A tyrosine on one of the target's helices marks the site, with a leucine and a phenylalanine nearby and charged side chains around them. The target is a ribbon-helix-helix domain-containing protein from Alphaproteobacteria, possibly a single domain of it, and the binder is a nanobody. All structures and binding effects here are model predictions, not experimental findings.

Target sequence: MTRPVKRSLTLRGHRTSVSLEDDFWRAFREIAEEKELPINALAAEIDAQRDLQAGLATAIRLYVLNHYRNKSAPS

Starting nanobody: QVQLQESGGGLVQAGGSLRLSCVASGRISDSNAMVWFRQAPGKERKFVAAILGDVTNYAESVKGRFTISRDNAKNTVHLQMNSLKPEDTAVYYCHSFNFRTKQEYWGKGTQVTVSS

Residues are numbered sequentially along each chain, not by an antibody scheme. Every edit is to the binder, and each variant is compared with the baseline, the best design so far.

## Variant 1: A33E+N57S

Consider A33E+N57S, which is predicted to improve binding. In CDR1, A33 only grazes target L65, whereas the longer E33 rests against target L65, Y68 and R69 and hydrogen-bonds to the R69 backbone. In CDR2, S57 keeps the asparagine's hydrogen bond to target N66 but gives up contact with L62, while binder V55 gains contact with target L65.

The glutamate's reach may explain the gain, though neither edit is tested alone. Both enter the baseline.

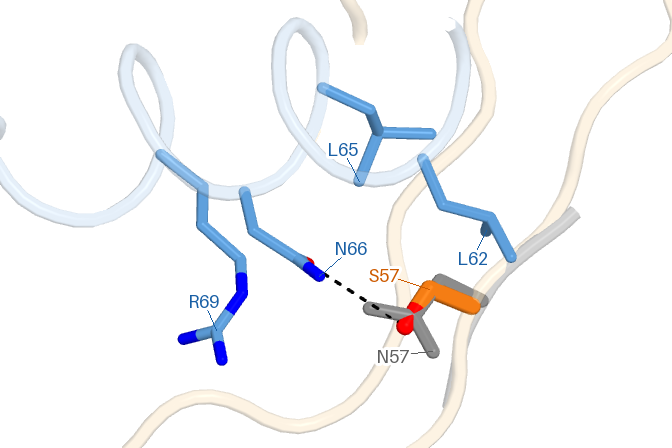
N57S near target L62, L65, N66 and R69, with the old side chain gray, the new one orange and target residues blue. The close-ups each come from a single predicted structure, whose polar contacts are dashed; the discussion ignores those that don't recur across predictions.

## Variant 2: E104W

For E104W, the predicted direction of binding is steeply downward. E104 in CDR3 only brushes target S72 and A73, yet with tryptophan there the binder cannot be placed reliably. Bulk or the lost charge could be responsible, but such light contacts explain little. E104 stays.

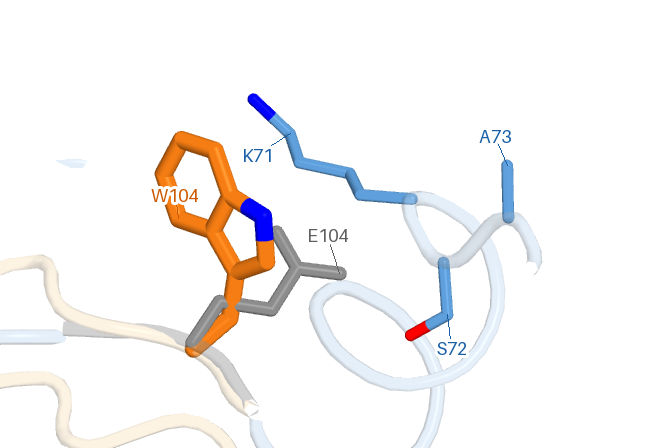
E104W laid onto the earlier pose, near target K71, S72 and A73.

## Variant 3: S31P

Carrying S31P, the binder is expected to attach less firmly. S31 in CDR1 hydrogen-bonds to target D23, and the variant has no dependable pose. Proline lacks a hydrogen-bond donor and constrains the backbone, either of which could matter. The serine is kept.

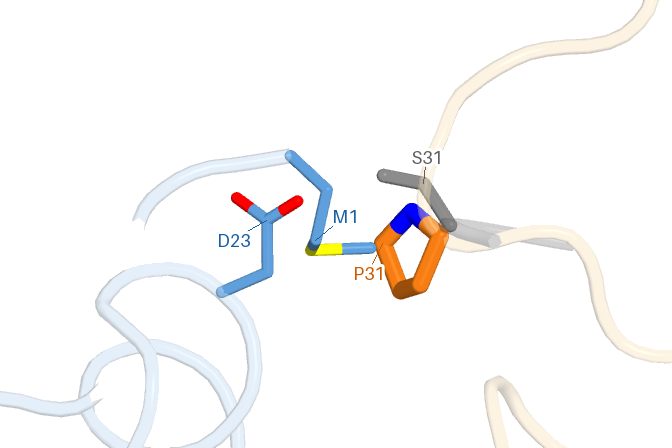
S31P laid onto the earlier pose, near target M1 and D23.

## Variant 4: L52P+F99R+E104D

L52P+F99R+E104D brings a large loss in predicted affinity. In the baseline, L52 in CDR2 lies against target F24 and L65, F99 in CDR3 against target A27 and Y68, and E104 sits at the margin. No trustworthy complex emerges. Replacing two hydrophobic contacts with a proline and a charge is a plausible cause, but the edits cannot be separated, and all are dropped.

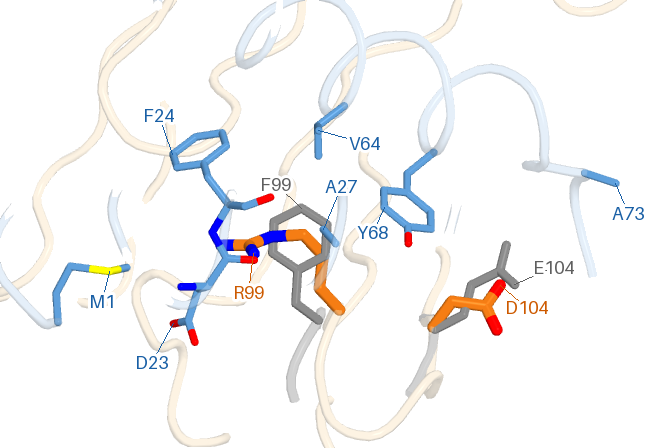
F99R and E104D laid onto the earlier pose, near target M1, D23, F24, A27, V64, Y68 and A73.

## Variant 5: S57L

For predicted binding, S57L is highly detrimental. Serine, like the original asparagine, hydrogen-bonds to target N66. Leucine's side chain cannot, and the variant's placement is uncertain. This position appears to need a small polar group, so S57 remains.

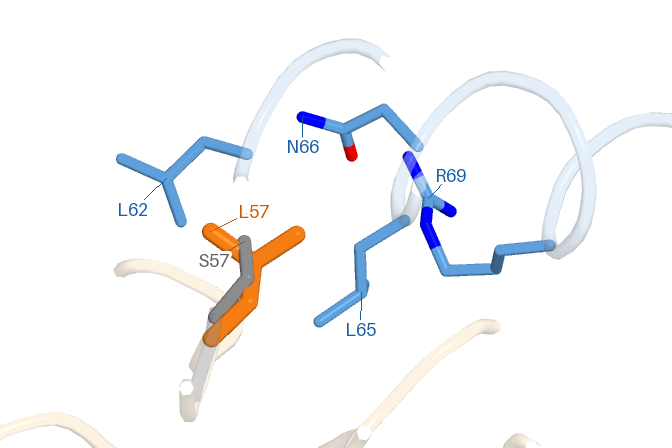
S57L near target L62, L65, N66 and R69.

## Variant 6: R100K

Consider R100K, which leaves predicted binding about where it is. R100 in CDR3 forms a salt bridge with target D23 but also sits near the like charge of target R26. Lysine keeps the bridge, packs against D23 and avoids that close approach. Either positive side chain seems to serve, and the baseline keeps arginine.

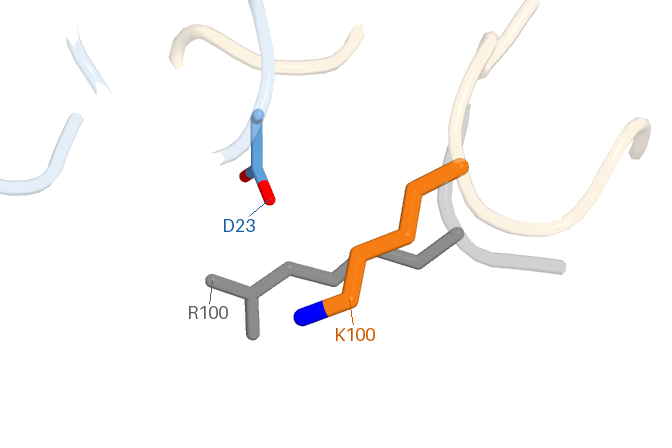
R100K beside target D23.

## Variant 7: K102Q

With K102Q, computed binding heads sharply downward. K102 in CDR3 forms a salt bridge with target E30. Glutamine is long and polar but uncharged, and the model finds no convincing pose for it. Since this is a lone edit, the charge pair is probably important. K102 is retained.

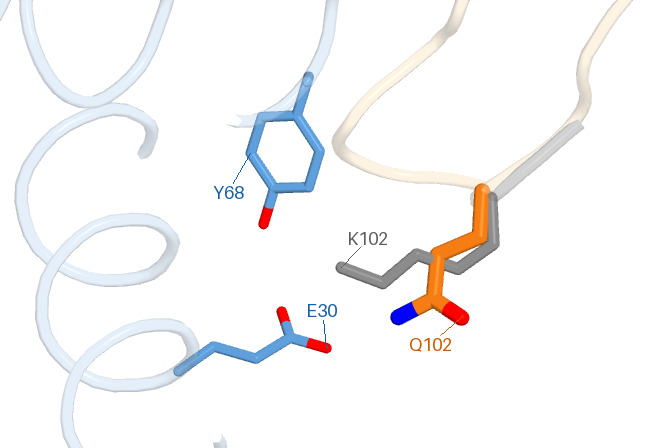
K102Q laid onto the earlier pose, near target E30 and Y68.

## Variant 8: D30E+A50M

Carrying D30E+A50M, the binder is predicted to attach much less firmly. Binder D30 in CDR1 touches target M1, and A50 in CDR2 sits against target L65. Both side chains grow, and the binding arrangement becomes unclear. Methionine may not fit where alanine already meets the target, although the glutamate could contribute. Neither is adopted.

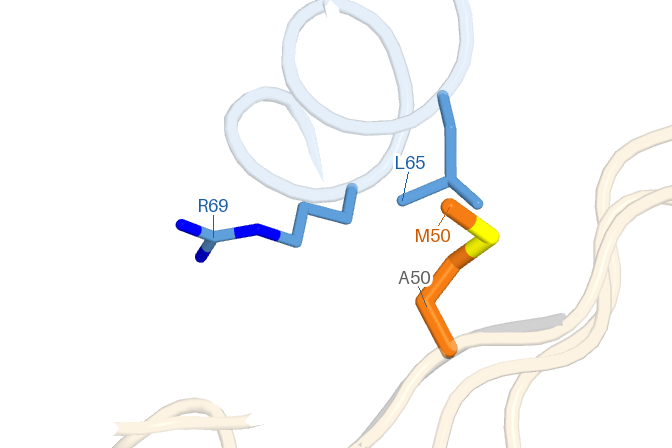
A50M laid onto the earlier pose, near target L65 and R69.

## Variant 9: D30Y+E33R+R100K

D30Y+E33R+R100K gives a major loss in modelled affinity. The edits alter contacts with target M1, the L65 to R69 stretch, and D23, and no reliable pose results. R100K alone is neutral, so suspicion falls on the other two. E33R puts a positive charge beside target R69, while D30Y adds bulk near M1. The baseline stands.

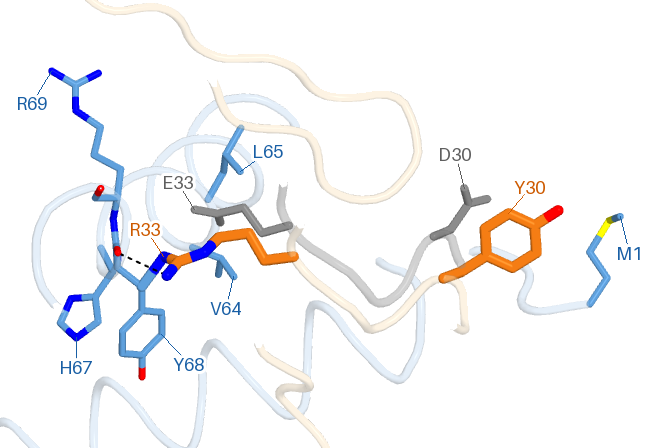
E33R and D30Y near target M1, V64, L65, H67, Y68 and R69.

## Variant 10: F99I

For predicted binding, F99I is strongly beneficial. Phenylalanine contacts target A27 and Y68, whereas isoleucine keeps Y68 and exchanges A27 for D23. Elsewhere, binder V55 now reaches target F24, and binder R100 gains a salt bridge with target D22.

A smaller, branched hydrophobic side chain may let the surrounding loops settle closer to the target. F99I joins the baseline.

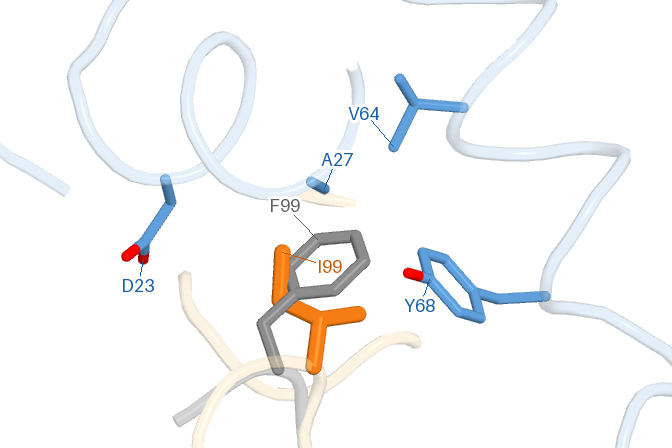
F99I near target D23, A27, V64 and Y68.

## Variant 11: D30S

Consider D30S, which makes little difference to predicted binding. The aspartate rests on target M1, while serine only skims M1 and D23. Neither the charge nor that contact seems essential here. The baseline keeps D30.

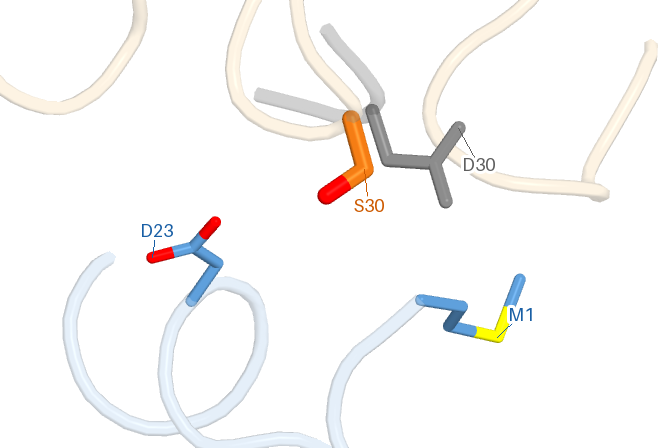
D30S near target M1 and D23.

## Variant 12: V55W+I99Y+E104H

Under V55W+I99Y+E104H, predicted binding falls steeply. V55 in CDR2 nestles among target F24, R61, L62 and L65, I99 meets target D23 and Y68, and E104 is peripheral. With rings at all three positions, the complex cannot be modelled with confidence. Crowding is plausible, particularly as position 99 prefers isoleucine to phenylalanine, but no single edit can be blamed. None is kept.

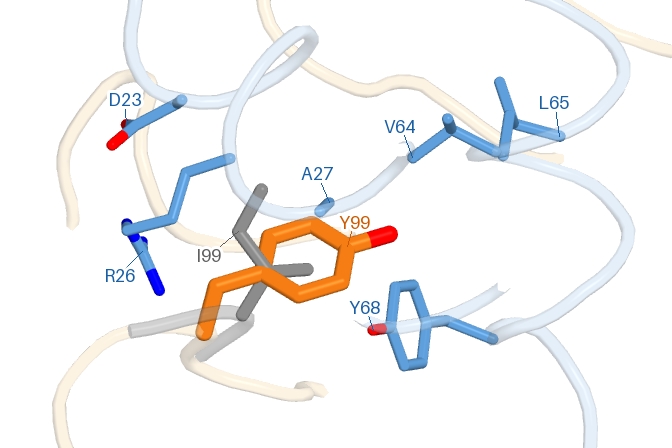
I99Y laid onto the earlier pose, near target D23, R26, A27, V64, L65 and Y68.

## Variant 13: L52Y

Carrying L52Y, the binder is expected to hold far less firmly. Tyrosine touches the same target residues as leucine, F24 and L65, but other contacts shift. Binder E33 loses its packing against target Y68 and R69 and its backbone hydrogen bond, forming a salt bridge with R69 instead. Binder I99 gains contact with target F24, and binder K102 with target Y68.

The larger ring seems to push the interface into a poorer arrangement, despite the new contacts. L52 stays.

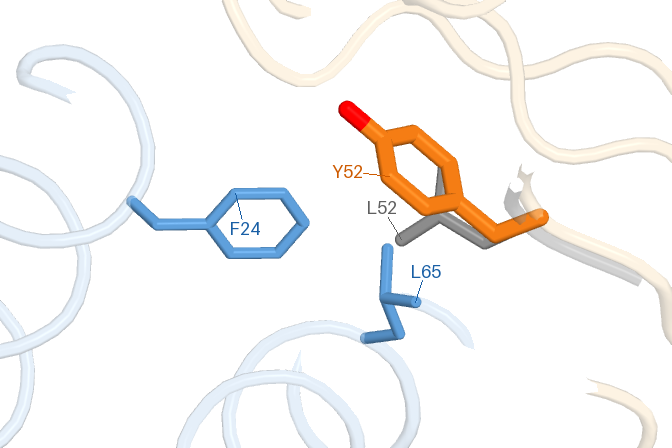
L52Y near target F24 and L65, with the old binder laid onto the new pose.

## Variant 14: V35I+L52I+S57Y

V35I+L52I+S57Y shows a large loss in computed affinity, and its pose is unresolved. In the baseline, V35 in CDR1 scarcely reaches target R69, L52 covers target F24 and L65, and S57 touches target L65 while bonding to N66. A bulky residue at 57 is suspect, given the S57L result, but the two conservative edits are not cleared. All are discarded.

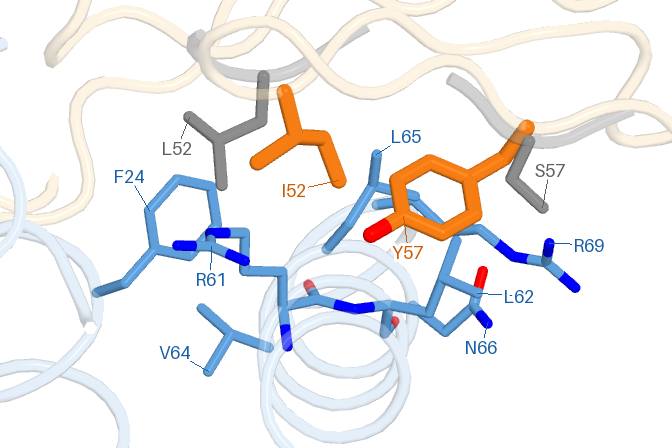
S57Y and L52I laid onto the earlier pose, near target F24, R61, L62, V64, L65, N66 and R69.

## Variant 15: E33V+L52E+I99R

For modelled binding, E33V+L52E+I99R is severely detrimental. Valine cannot reproduce the glutamate's hydrogen bond to the target R69 backbone, and charges replace the hydrophobic side chains facing target F24, L65 and Y68. No credible pose is found. Any of these changes could be costly, and the baseline is unchanged.

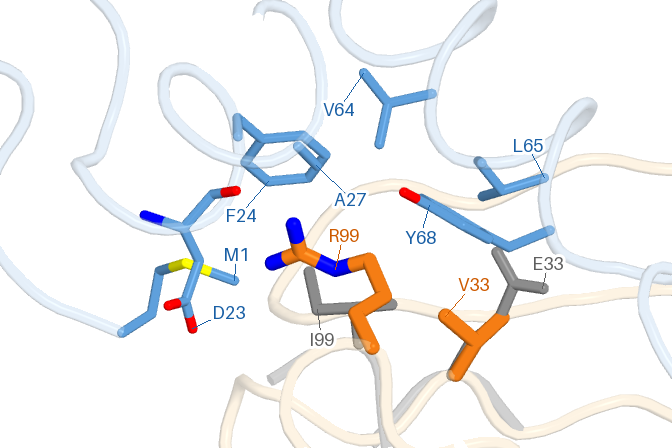
I99R and E33V laid onto the earlier pose, near target M1, D23, F24, A27, V64, L65 and Y68.

## Variant 16: E33F+V55F

Consider E33F+V55F, which is predicted to worsen binding. F33 keeps target L65 and reaches F24 but loses Y68 and R69, including the backbone hydrogen bond. F55 touches the same target residues as valine.

Binder F37, L52 and I99 pick up target R69, M1 and A27 respectively, but L52 leaves target L65 and S57 loses its bond to target N66. The added packing apparently fails to repay these losses, and the pair is dropped.

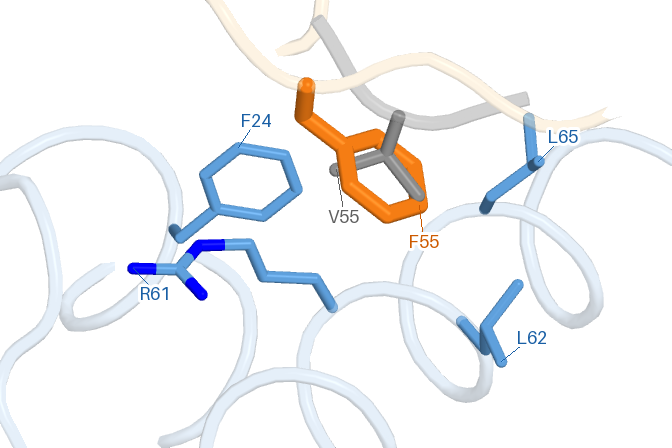
V55F near target F24, R61, L62 and L65.

## Variant 17: D30S+T56I+Q103G

With D30S+T56I+Q103G, predicted binding moves upward. S30 keeps the contact with target M1 and adds a hydrogen bond to its backbone. Position 56 in CDR2 only grazes target L62 and L65 before and after, and position 103 in CDR3 has no lasting contact in either form. Binder E33, V55 and R100 lose their contacts with target Y68, F24 and D22 respectively.

D30S alone is neutral, so the gain seems to depend on the other edits or the combination, perhaps through loop shape. The contacts do not settle it. All three enter the baseline.

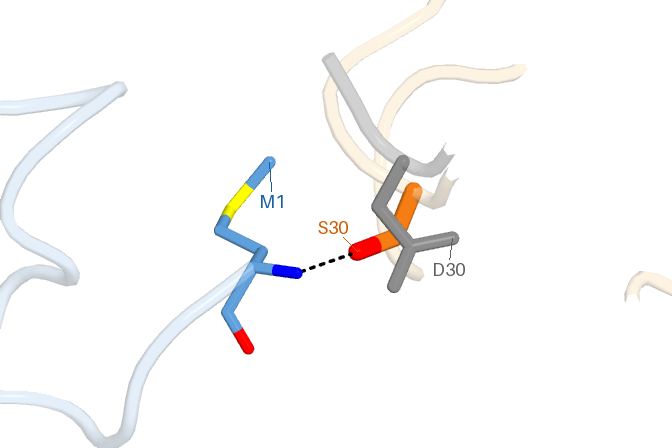
D30S beside target M1.

## Variant 18: S31D+E33A

Carrying S31D+E33A, the binder is predicted to attach less firmly. D31 replaces the hydrogen bond to target D23 with a contact between like charges. A33 loses the bond to the target R69 backbone and hardly reaches L65, which binder V55 also leaves.

New hydrogen bonds from binder H95 to target S72 and binder K102 to target Y68 evidently do not compensate. Either edit could account for the loss, and neither is kept.

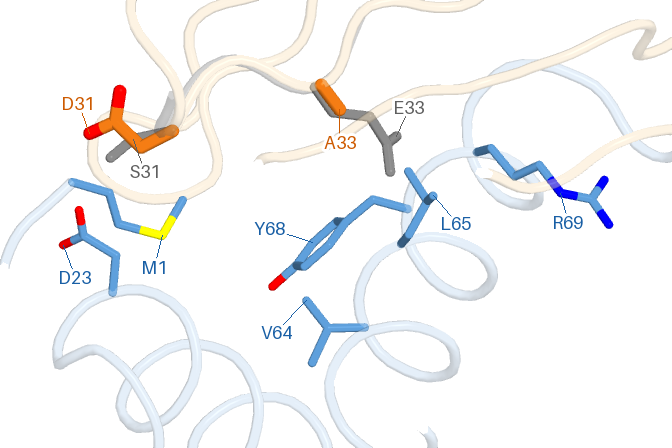
E33A and S31D near target M1, D23, V64, L65, Y68 and R69.

## The resulting design

The best design overall is variant 17, which carries D30S+A33E+T56I+N57S+F99I+Q103G relative to the start. Its predicted binding is far better than the starting design's, and its interface is modelled with confidence.

Final sequence: QVQLQESGGGLVQAGGSLRLSCVASGRISSSNEMVWFRQAPGKERKFVAAILGDVISYAESVKGRFTISRDNAKNTVHLQMNSLKPEDTAVYYCHSFNIRTKGEYWGKGTQVTVSS

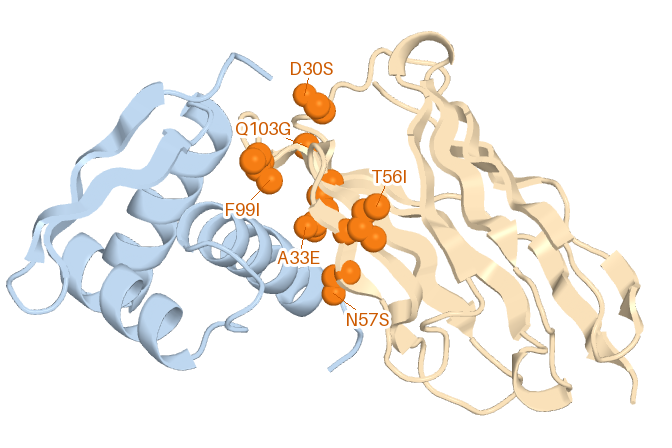
The whole final complex, with the target pale blue, the binder pale orange and side chains that differ from the start as orange spheres.

## What this target wants

The predictions favor compact hydrophobic side chains over the target's helices. Binder A50, L52 and V55 gather around target L65, with L52 also covering F24. Binder F97 and I99 meet target Y68, and the move to isoleucine at 99 is the clearest single gain. Framework residues F37, R45 and F47 extend the interface to target S72, P74 and R69 respectively.

Around this core, the predictions favor matched polar partners: serine at 31 and a positive residue at 100 for target D23, lysine at 102 for target E30, and glutamate at 33 for the target R69 backbone. Position 57 does best small and polar, although its bond to target N66 is not among the final design's contacts. Position 30 accepts serine or aspartate.

They disfavor tyrosine at 52, leucine at 57, proline at 31, tryptophan at 104 and removal of the charge at 102. With less certainty, since these edits come in groups, they also argue against more bulk at 50 or 55, charges at 52 or 99, and an acidic side chain facing target D23.